The target was a HicB-like antitoxin domain-containing protein from a toxin-antitoxin system of Alphaproteobacteria. Its binding site spanned one face of a helix and the neighbouring strands and loops.

Target sequence: MDKETRRYVAVIMKEPDAPYLATVPDLGAMFTLGDTAEEAKANLPDAIETYLDGMGTDGRSLPEPRSRKAVLAHIEEPVVEDYVIEIDVAPETEPSLTNRNSFRR

Starting antibody Fv: VH: EVKLEESGGGLVQPGGSMKLSCATSGFDFKKFNFDWVRQSPEKGLEWVAEILLKVLQYATYYAESVKGRFTISRDDSKRRVYLQMNTLRAEDTGIYYCTGSKWWDFASAYWGQGTLVTVSA VL: DVVMTQTPLSLPVSLGNQASISCRSSQSVRNPFGEDELHWYLQKPGQSPKLLIYKVSNRASGVPDRFSGSGSGTDFTLKISRVEAEDLGVYFCSQHRIFTRTFGSGTKLEIK

Structure prediction before any mutation:
């Protein structure tokens, strides 16, 4: 089975007196932090990997990506940057996991 | 059975130091954030410090009243949380609780029984 | 800092009656995911606080359905539909919006 790559919108937010926060809104309440936008962005891949491992899935049950417009329409916090991040789905060479049927916030 | 057990409290003079420990069991420690919360008759419940889990880079946050004097830390292999308290003041007197929250939830779902810290000349 | 104001500070109630406790924050407690990080704790006499309601309206495990939470933005309410003797103690609201944590001063629920 081939690896599948999906393209999600990642968002970096900054509120007064808070660190930068990076997230992928389509993945729910997953996030990471940084002292700068660049640091938060650099930390996001590891946070995504940890989140997916914690869900006990091989990534094939990930939600379908939304468009940039759809993602940003529901964010009320100050957005500093948005960009596309690629997430590999269900690599054949790794342990196969159950679908994401037990995901919770 | 979830347990959080604080220790290390006691009587200390102003300007002194003390280290609190929180031993935990019965839950997946590495997926939790931890806080120290103190309670006194004068101020009620007062948040002191927080340490986040590894995926959040073990980030730490402190109440303004303790910043620069207190250091929170954690040891994931021992499933323990610590609070190093330096330059103690009378207003630091209180019962200190260790609390745990899930990564994305931040509500303090688990509380210990508390350890008393008395800062008195 | 986010200031949490609870009213009343003391709430005498007859067993079986409804109790209502108000919590107001000085600013929004909404997290970046659109949820209000407003939580309620009960401290029974001689015990540590225990989580009662999280994120406004979600009951913690084992909490009876006579407890309900509501509100949004800066104004929040905890209701107990029929007060029982085991409900006595001090109720605290708190905000835990990512990097700031503050508690209300508490509401002591006591039997008339």
């Amino acid at each position: 089975m081939d690896k599948e790559t999906r393209r999600y919108v990642a968002v970096i937010m900054k509120e007064p007196d808070a660190p930068y926060l990076a997230t992928v809104p389509d993945l729910g309440a997953m996030f990471t932090l940084g002292d700068t936008a660049e640091e938060a962005k650099a930390n996001l891949p590891d946070a995504i990997e940890t989140y997916l491992d914690g869900m006990g899935t091989d990534g094939r049950s990930l939600p379908e990506p939304r468009s940039r417009k759809a993602v940003l329409a529901h964010i009320e916090e100050p957005v500093v940057e948005d960009y596309v991040i690629e997430i590999d789905v269900a690599p054949e060479t790794e342990p196969s996991l159950t679908n994401r049927n037990s995901f919770r916030r | 059975e979830v347990k959080l057990e604080e220790s290390g409290g006691g009587l200390v003079q102003p300007g002194g130091s003390m280290k609190l420990s929180c031993a935990t069991s019965g839950f997946d420690f590495k997926k939790f954030n931890f806080d120290w919360v103190r309670q006194s008759p004068e101020k009620g419940l007062e948040w002191v410090a927080e340490i986040l889990l590894k995926v959040l880079q073990y980030a730490t946050y402190y109440a303004e009243s303790v910043k620069g004097r207190f250091t929170i830390s954690r040891d994931d292999s021992k499933r323990r949380v610590y609070l190093q308290m330096n330059t103690l003041r009378a207003e630091d007197t209180g019962i200190y609780y260790c609390t745990g929250s899930k990564w994305w939830d931040f509500a303090s779902a688990y509380w210990g029984q508390g350890t008393l810290v008395t800062v008195s000349a | 800092d986010v200031v949490m104001t609870q009213t009343p500070l003391s709430l005498p109630v007859s067993l079986g009656n409804q109790a209502s406790i108000s919590c107001r924050s000085s600013q929004s407690v909404r997290n970046p995911f659109g949820e209000d990080e407003l939580h309620w704790y009960l401290q029974k006499p001689g015990q540590s606080p225990k989580l009662l309601i999280y994120k406004v309206s979600n009951r913690a495990s084992g909490v009876p359905d006579r407890f309900s939470g509501s509100g949004s933005g800066t104004d929040f309410t905890l209701k107990i539909s029929r007060v029982e003797a085991e409900d006595l103690g001090v109720y605290f609201c708190s905000q835990h919006r990512i990097f700031t944590r503050t508690f209300g001063s508490g509401t002591k629920l006591e039997i008339k």

All structures and binding outcomes here were predicted, not measured. Numbering is sequential along each chain; binder residues are marked VH or VL, and unmarked residues in contact descriptions belong to the target. Each step was made on, and compared with, the current lead, and was carried forward only where stated.

## Step 1

In VH L56F/F106L with VL I98L, the original VH L56 had rested on target F31 and T32, VH F106 on F31, and VL I98 had grazed L21. Predicted affinity worsened greatly. No reliable pose emerged, though the bulkier VH F56 may have crowded the site.

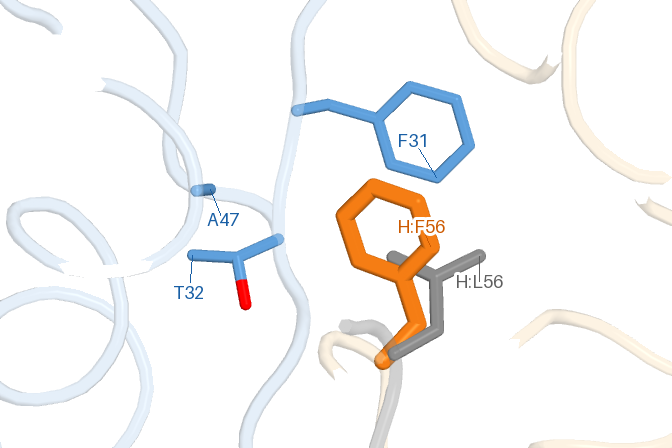
VH L56F beside target F31, T32 and A47, with the old side chain gray, the new one orange and target residues blue. The close-ups each come from a single predicted structure, whose polar contacts are dashed; the description keeps to bonds found in a majority of the models.

## Step 2

VL N31S/F99L replaced an asparagine that brushed target E77 and a ring lying against A18, P19 and L33. Computed affinity showed no real departure from the current lead. The leucine only skimmed P19 and L33, but a new salt bridge from VL R97 to E77 may have compensated.

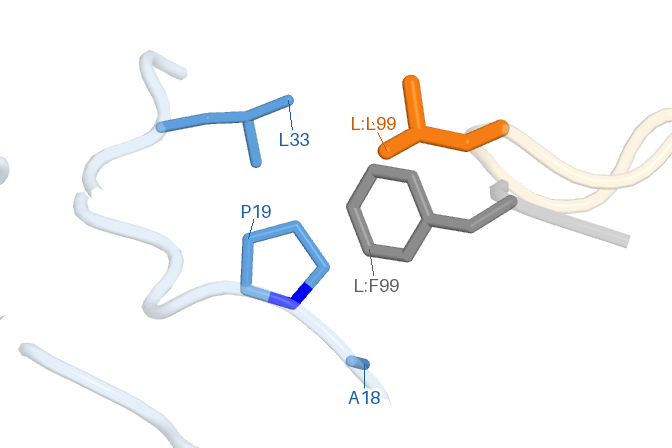
VL F99L beside target A18, P19 and L33.

## Step 3

VH Q57N shortened a side chain touching target N43, while VL R97Q neutralised one paired with E15. With these swaps, the binder was predicted to bind far more loosely. It could not be placed confidently; lost reach or lost charge could have been responsible.

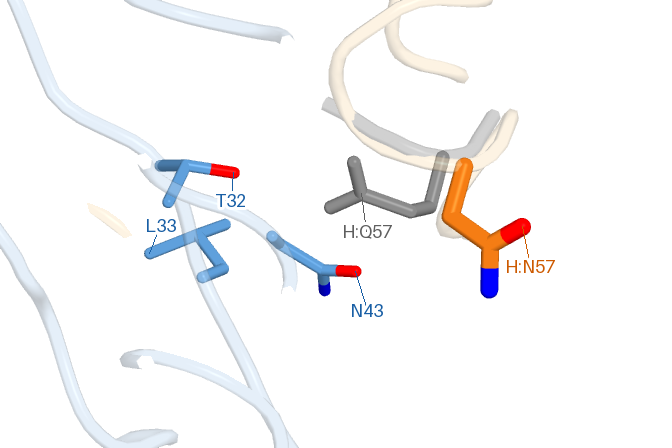
VH Q57N, overlaid on the earlier pose, with target T32, L33 and N43.

## Step 4

Of the residues replaced in VL R30N/P32R/E35S, only the proline had steady contacts, with target M13, L21 and E77. The variant showed sharply reduced predicted binding. Its pose was uncertain, but a long, charged arginine plausibly fitted poorly where the compact ring had sat.

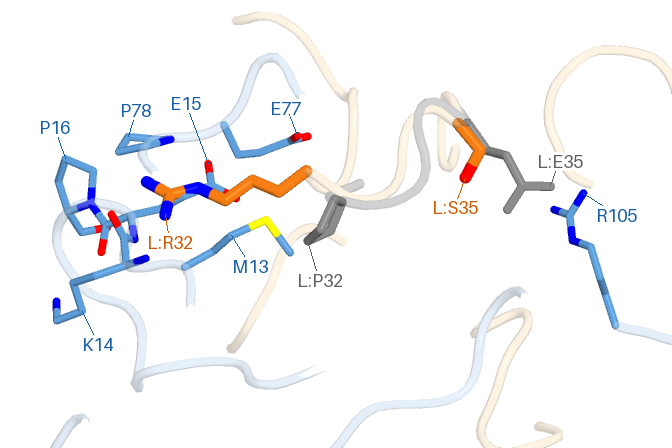
VL P32R/E35S, overlaid on the earlier pose, with target residues including M13, E15 and E77.

## Step 5

VH A107Y/A109L enlarged two CDR-H3 alanines, neither in steady contact with the target. The consequence was greatly strengthened predicted binding, and the variant became the current lead. Neither new residue engaged the target either. Instead, VH W104 gained packing against A29 and M30 and a hydrogen bond to the F31 backbone, while VH W103 left F31 and Y51. The pair probably acted by reshaping the loop.

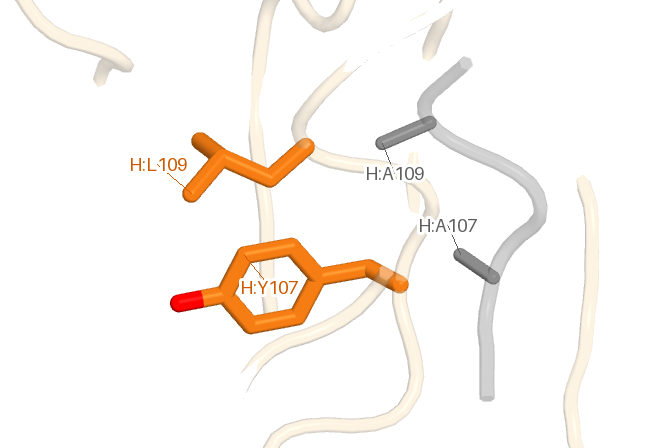
VH A107Y/A109L, with no target residue near enough to draw.

## Step 6

VH L56F was combined with VL R30L/I98R. VH L56 had contacted target F31 and T32, VL R30 had grazed E76, and VL I98 had no stable partner. Modelled affinity fell steeply. As in step 1, no dependable pose formed, again suggesting excess bulk at VH 56 without isolating it.

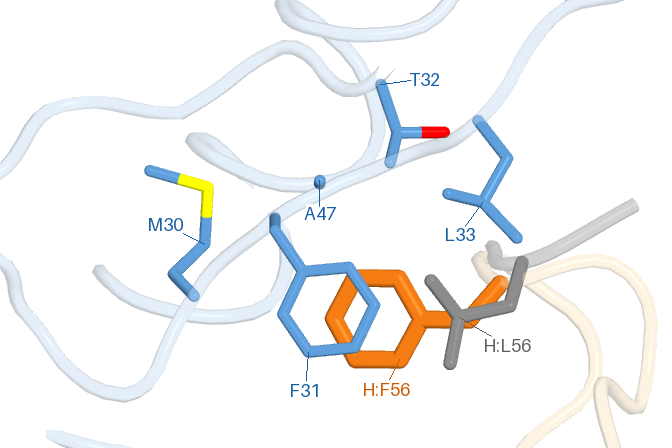
VH L56F among target M30, F31, T32, L33 and A47.

## Step 7

VH K31Y/D105E altered two residues without lasting target contacts. Predicted affinity stayed about level with the current lead. The tyrosine reached T50 on the helix and the glutamate remained unengaged, so the added contact apparently counted for little here.

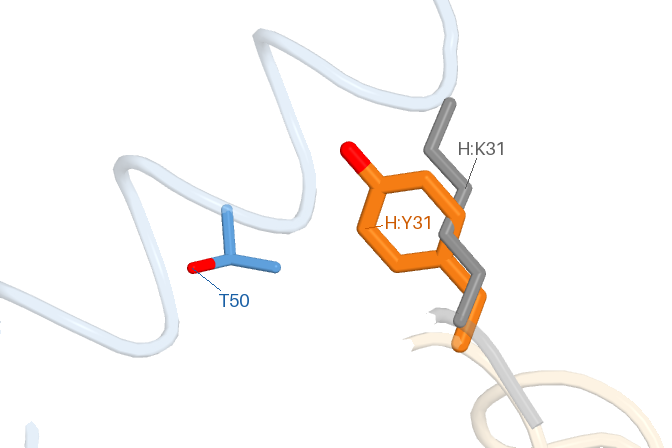
VH K31Y beside target T50.

## Step 8

Before VH V55D with VL R30H/P32D, VH V55 had lain against target A47 and T50, its backbone hydrogen-bonded to T32. VL P32 had met M13 and E77, and VL R30 had brushed E76. The variant was expected to bind far more loosely. No pose was trustworthy; the aspartates may have been costly to bury or, near E77, repelled.

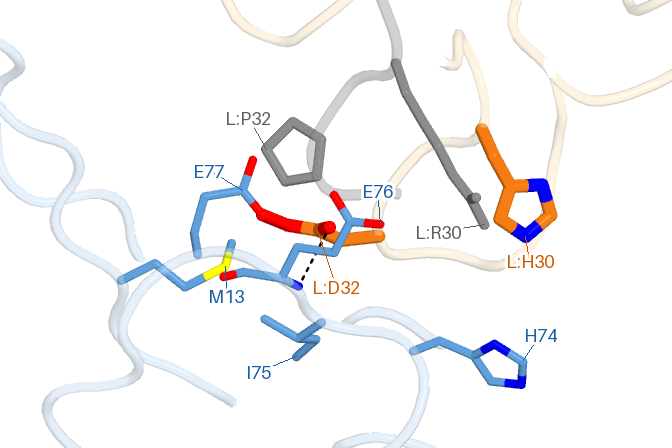
VL R30H/P32D near target M13, H74, I75, E76 and E77.

## Step 9

VH W104R/F106L removed two aromatic side chains. The tryptophan had covered target A29, M30, F31, A47, T50 and Y51 and hydrogen-bonded to the F31 backbone; the phenylalanine had touched F31. The variant showed much reduced computed binding. The arginine merely grazed A29, the leucine disengaged, and CDR-H2 lost its hydrogen bonds to T32. This largely nonpolar patch seemed to need broad rings.

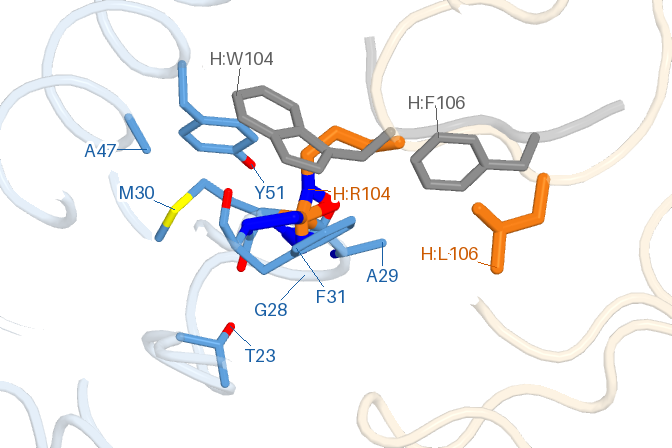
VH W104R/F106L with target residues including A29, M30, F31 and Y51.

## Step 10

VH F29L/K31Y/L53P changed three residues lacking steady target contacts. The result was much stronger predicted binding, and all three swaps were kept. VH Y31 lay against T50 and G54 and hydrogen-bonded to D53, which also formed a salt bridge with VH K30. VH W103 gained a hydrogen bond to the F31 backbone, although CDR-H2 lost those to T32. Since the tyrosine had brought no gain in step 7, the leucine and proline, neither engaging the target, may have repositioned the loops.

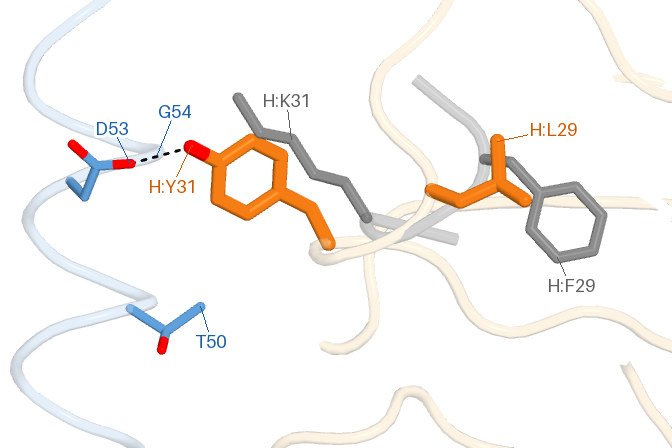
VH F29L/K31Y with target T50, D53 and G54.

## Step 11

VH Y31F/F106L came with VL R30G. The tyrosine had hydrogen-bonded to target D53, VH F106 had covered A29 and F31, and VL R30 had skimmed H74 and E76. Predicted affinity worsened. VH F31 kept its helix packing without the hydrogen bond, VH L106 lost contact, and VL F33 left target F31. Both the missing hydroxyl and the thinner aromatic packing could have contributed.

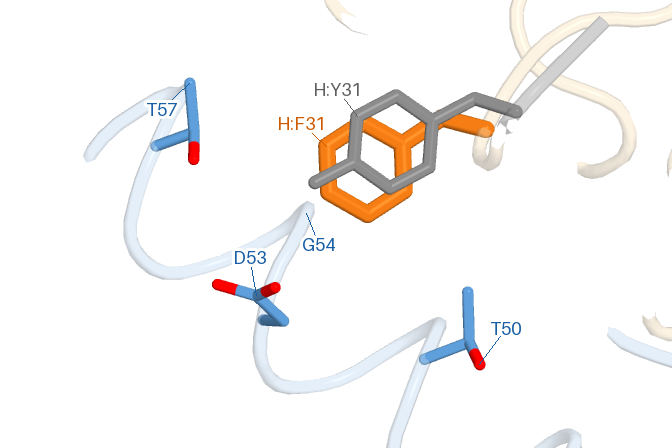
VH Y31F beside target T50, D53, G54 and T57.

## Step 12

VH K30R/W103L was paired with VL F33L. The lysine had bridged to target D53, the tryptophan had engaged F31, A47, T50 and Y51, and the phenylalanine L21, T23, A29 and F31. Computed affinity dropped far below the current lead. Both new VH residues only brushed T50, and VL L33 moved to P25, suggesting that leucines could not anchor the binder around target F31.

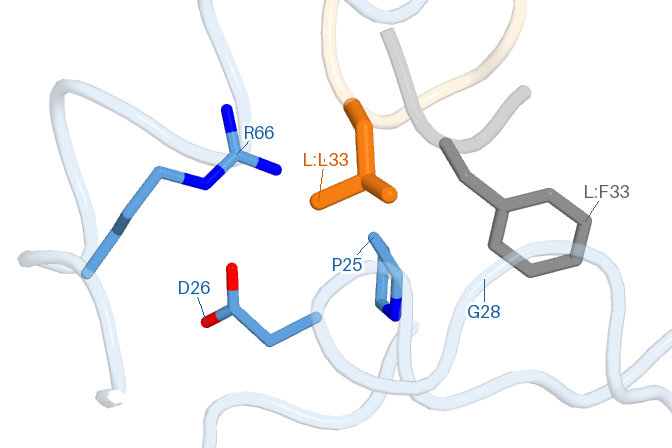
VL F33L, with the old binder overlaid on the new pose, near target P25, D26, G28 and R66.

## Step 13

VH K30R/V55T/W104G altered three helix contacts: the lysine's with target D53, the valine's with D46, A47 and T50, and the tryptophan's with Y51, G54 and M55. With these swaps, modelled binding was far looser. No convincing pose remained; losing the large indole was a likely, but unisolated, cause.

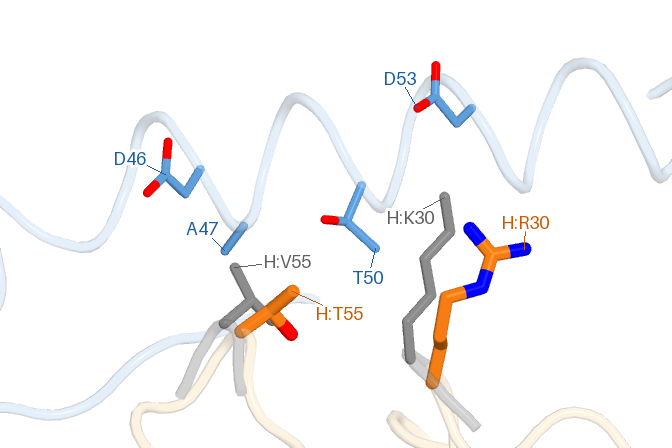
VH K30R/V55T with target D46, A47, T50 and D53.

## Step 14

VH V55T was next joined to VL R97Q/I98H. The valine had sat on target D46, A47 and T50, the arginine had paired with E15, and the isoleucine had touched L21 and F31. The variant showed reduced predicted binding. The threonine retained only A47, the salt bridge vanished, and the histidine just reached E15 and E77. Polar replacements probably weakened the nonpolar packing.

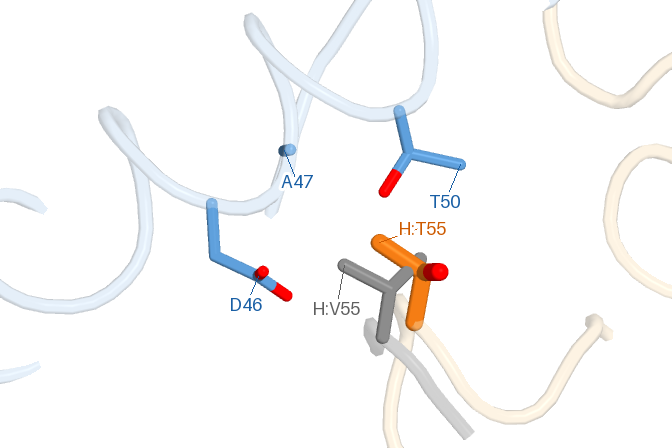
VH V55T beside target D46, A47 and T50.

## Step 15

VH L56I/W104Q with VL P32H replaced a leucine on target F31, a tryptophan on Y51, G54 and M55, and a proline on M13 and E77. The consequence was greatly weakened predicted binding. The isoleucine added L33, the glutamine shifted to A29, M30 and Y51, and the histidine only grazed T23. VH W103 lost its hydrogen bond and VL F33 its F31 contact, suggesting a disturbed interface core.

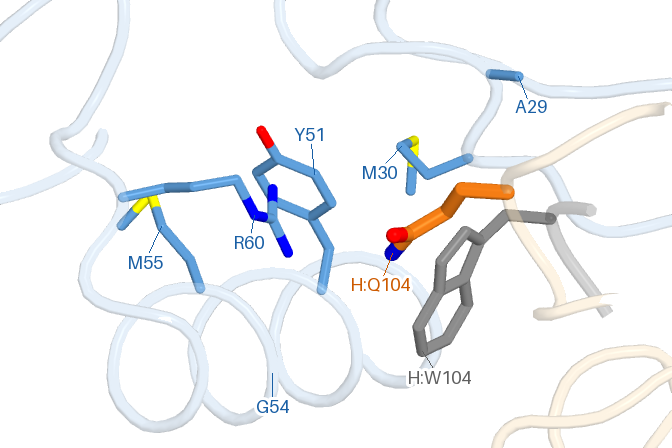
VH W104Q with target residues including A29, M30, Y51, G54 and M55.

## Step 16

In VH L56V/D105E with VL E37V, only the leucine had a steady partner, target F31. Predicted affinity improved, and the swaps were kept. VH V56 contacted F31, T32 and L33, VH V55 regained its backbone hydrogen bond to T32, and VH Q57 returned to N43, although VL R97 lost E15. The smaller valine may have let CDR-H2 settle against the strand; the other two swaps, still without contacts, could have helped indirectly.

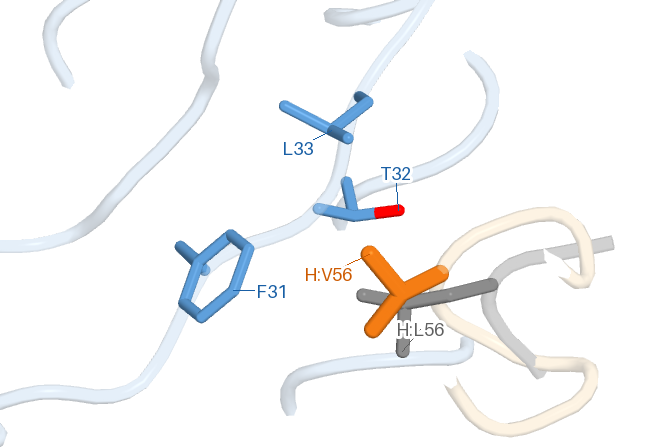
VH L56V beside target F31, T32 and L33.

## Step 17

VH Y31R/V56N with VL P32R replaced a tyrosine on target T50, D53 and G54, a valine on F31, T32 and L33, and a proline on M13 and E77. Computed affinity declined steeply from the current lead. VH R31 hydrogen-bonded to the T50 backbone instead of D53, VH N56 kept only F31, and VH W104 left G54 and M55. New salt bridges, including VL R32 to E15, apparently could not replace the lost packing.

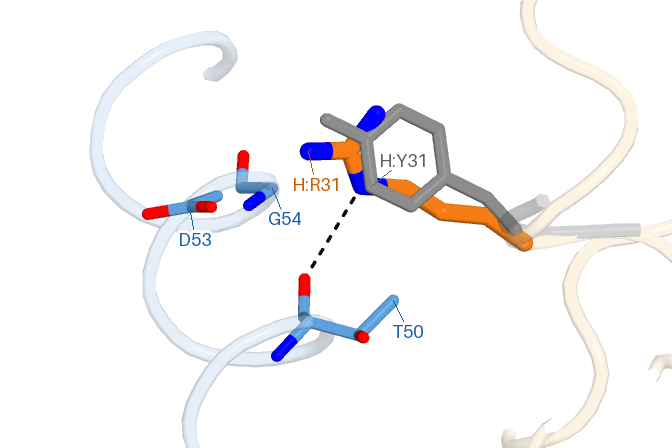
VH Y31R beside target T50, D53 and G54.

## Final design and target preferences

The best design came from step 16. It carried VH F29L/K31Y/L53P/L56V/D105E/A107Y/A109L and VL E37V, and was predicted to bind far better than the start.

Final sequence: VH: EVKLEESGGGLVQPGGSMKLSCATSGFDLKYFNFDWVRQSPEKGLEWVAEILPKVVQYATYYAESVKGRFTISRDDSKRRVYLQMNTLRAEDTGIYYCTGSKWWEFYSLYWGQGTLVTVSA VL: DVVMTQTPLSLPVSLGNQASISCRSSQSVRNPFGEDVLHWYLQKPGQSPKLLIYKVSNRASGVPDRFSGSGSGTDFTLKISRVEAEDLGVYFCSQHRIFTRTFGSGTKLEIK

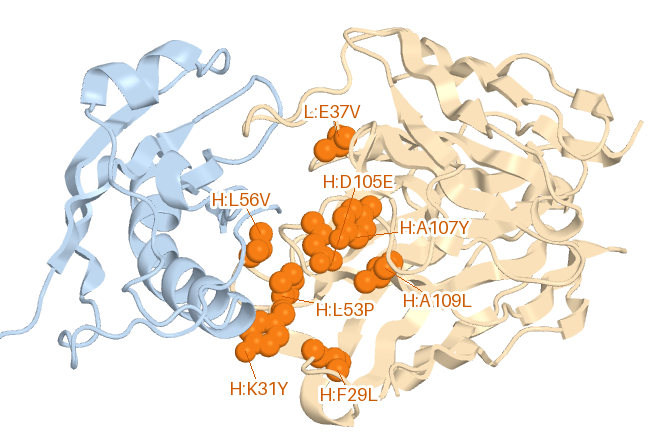
The final complex, with the target pale blue, the binder pale orange and side chains differing from the start as orange spheres.

The predictions favored aromatic side chains around target F31 and Y51, supplied by VH W103, W104 and F106 and VL F33. Along the helix, they favored VH K30 and Y31, offering D53 a positive charge and a hydroxyl. Compact nonpolar residues suited VH 55 and 56, as proline did VL 32. Both large gains included swaps without direct contacts, suggesting that loop support also mattered.

The predictions disfavored removing the central rings, placing phenylalanine at VH 56, or putting polar or charged residues at VH 55, VH 56 or VL 32, whereas the salt bridge to target E15 appeared dispensable. Because swaps always came in groups, these single-position preferences remained inferences.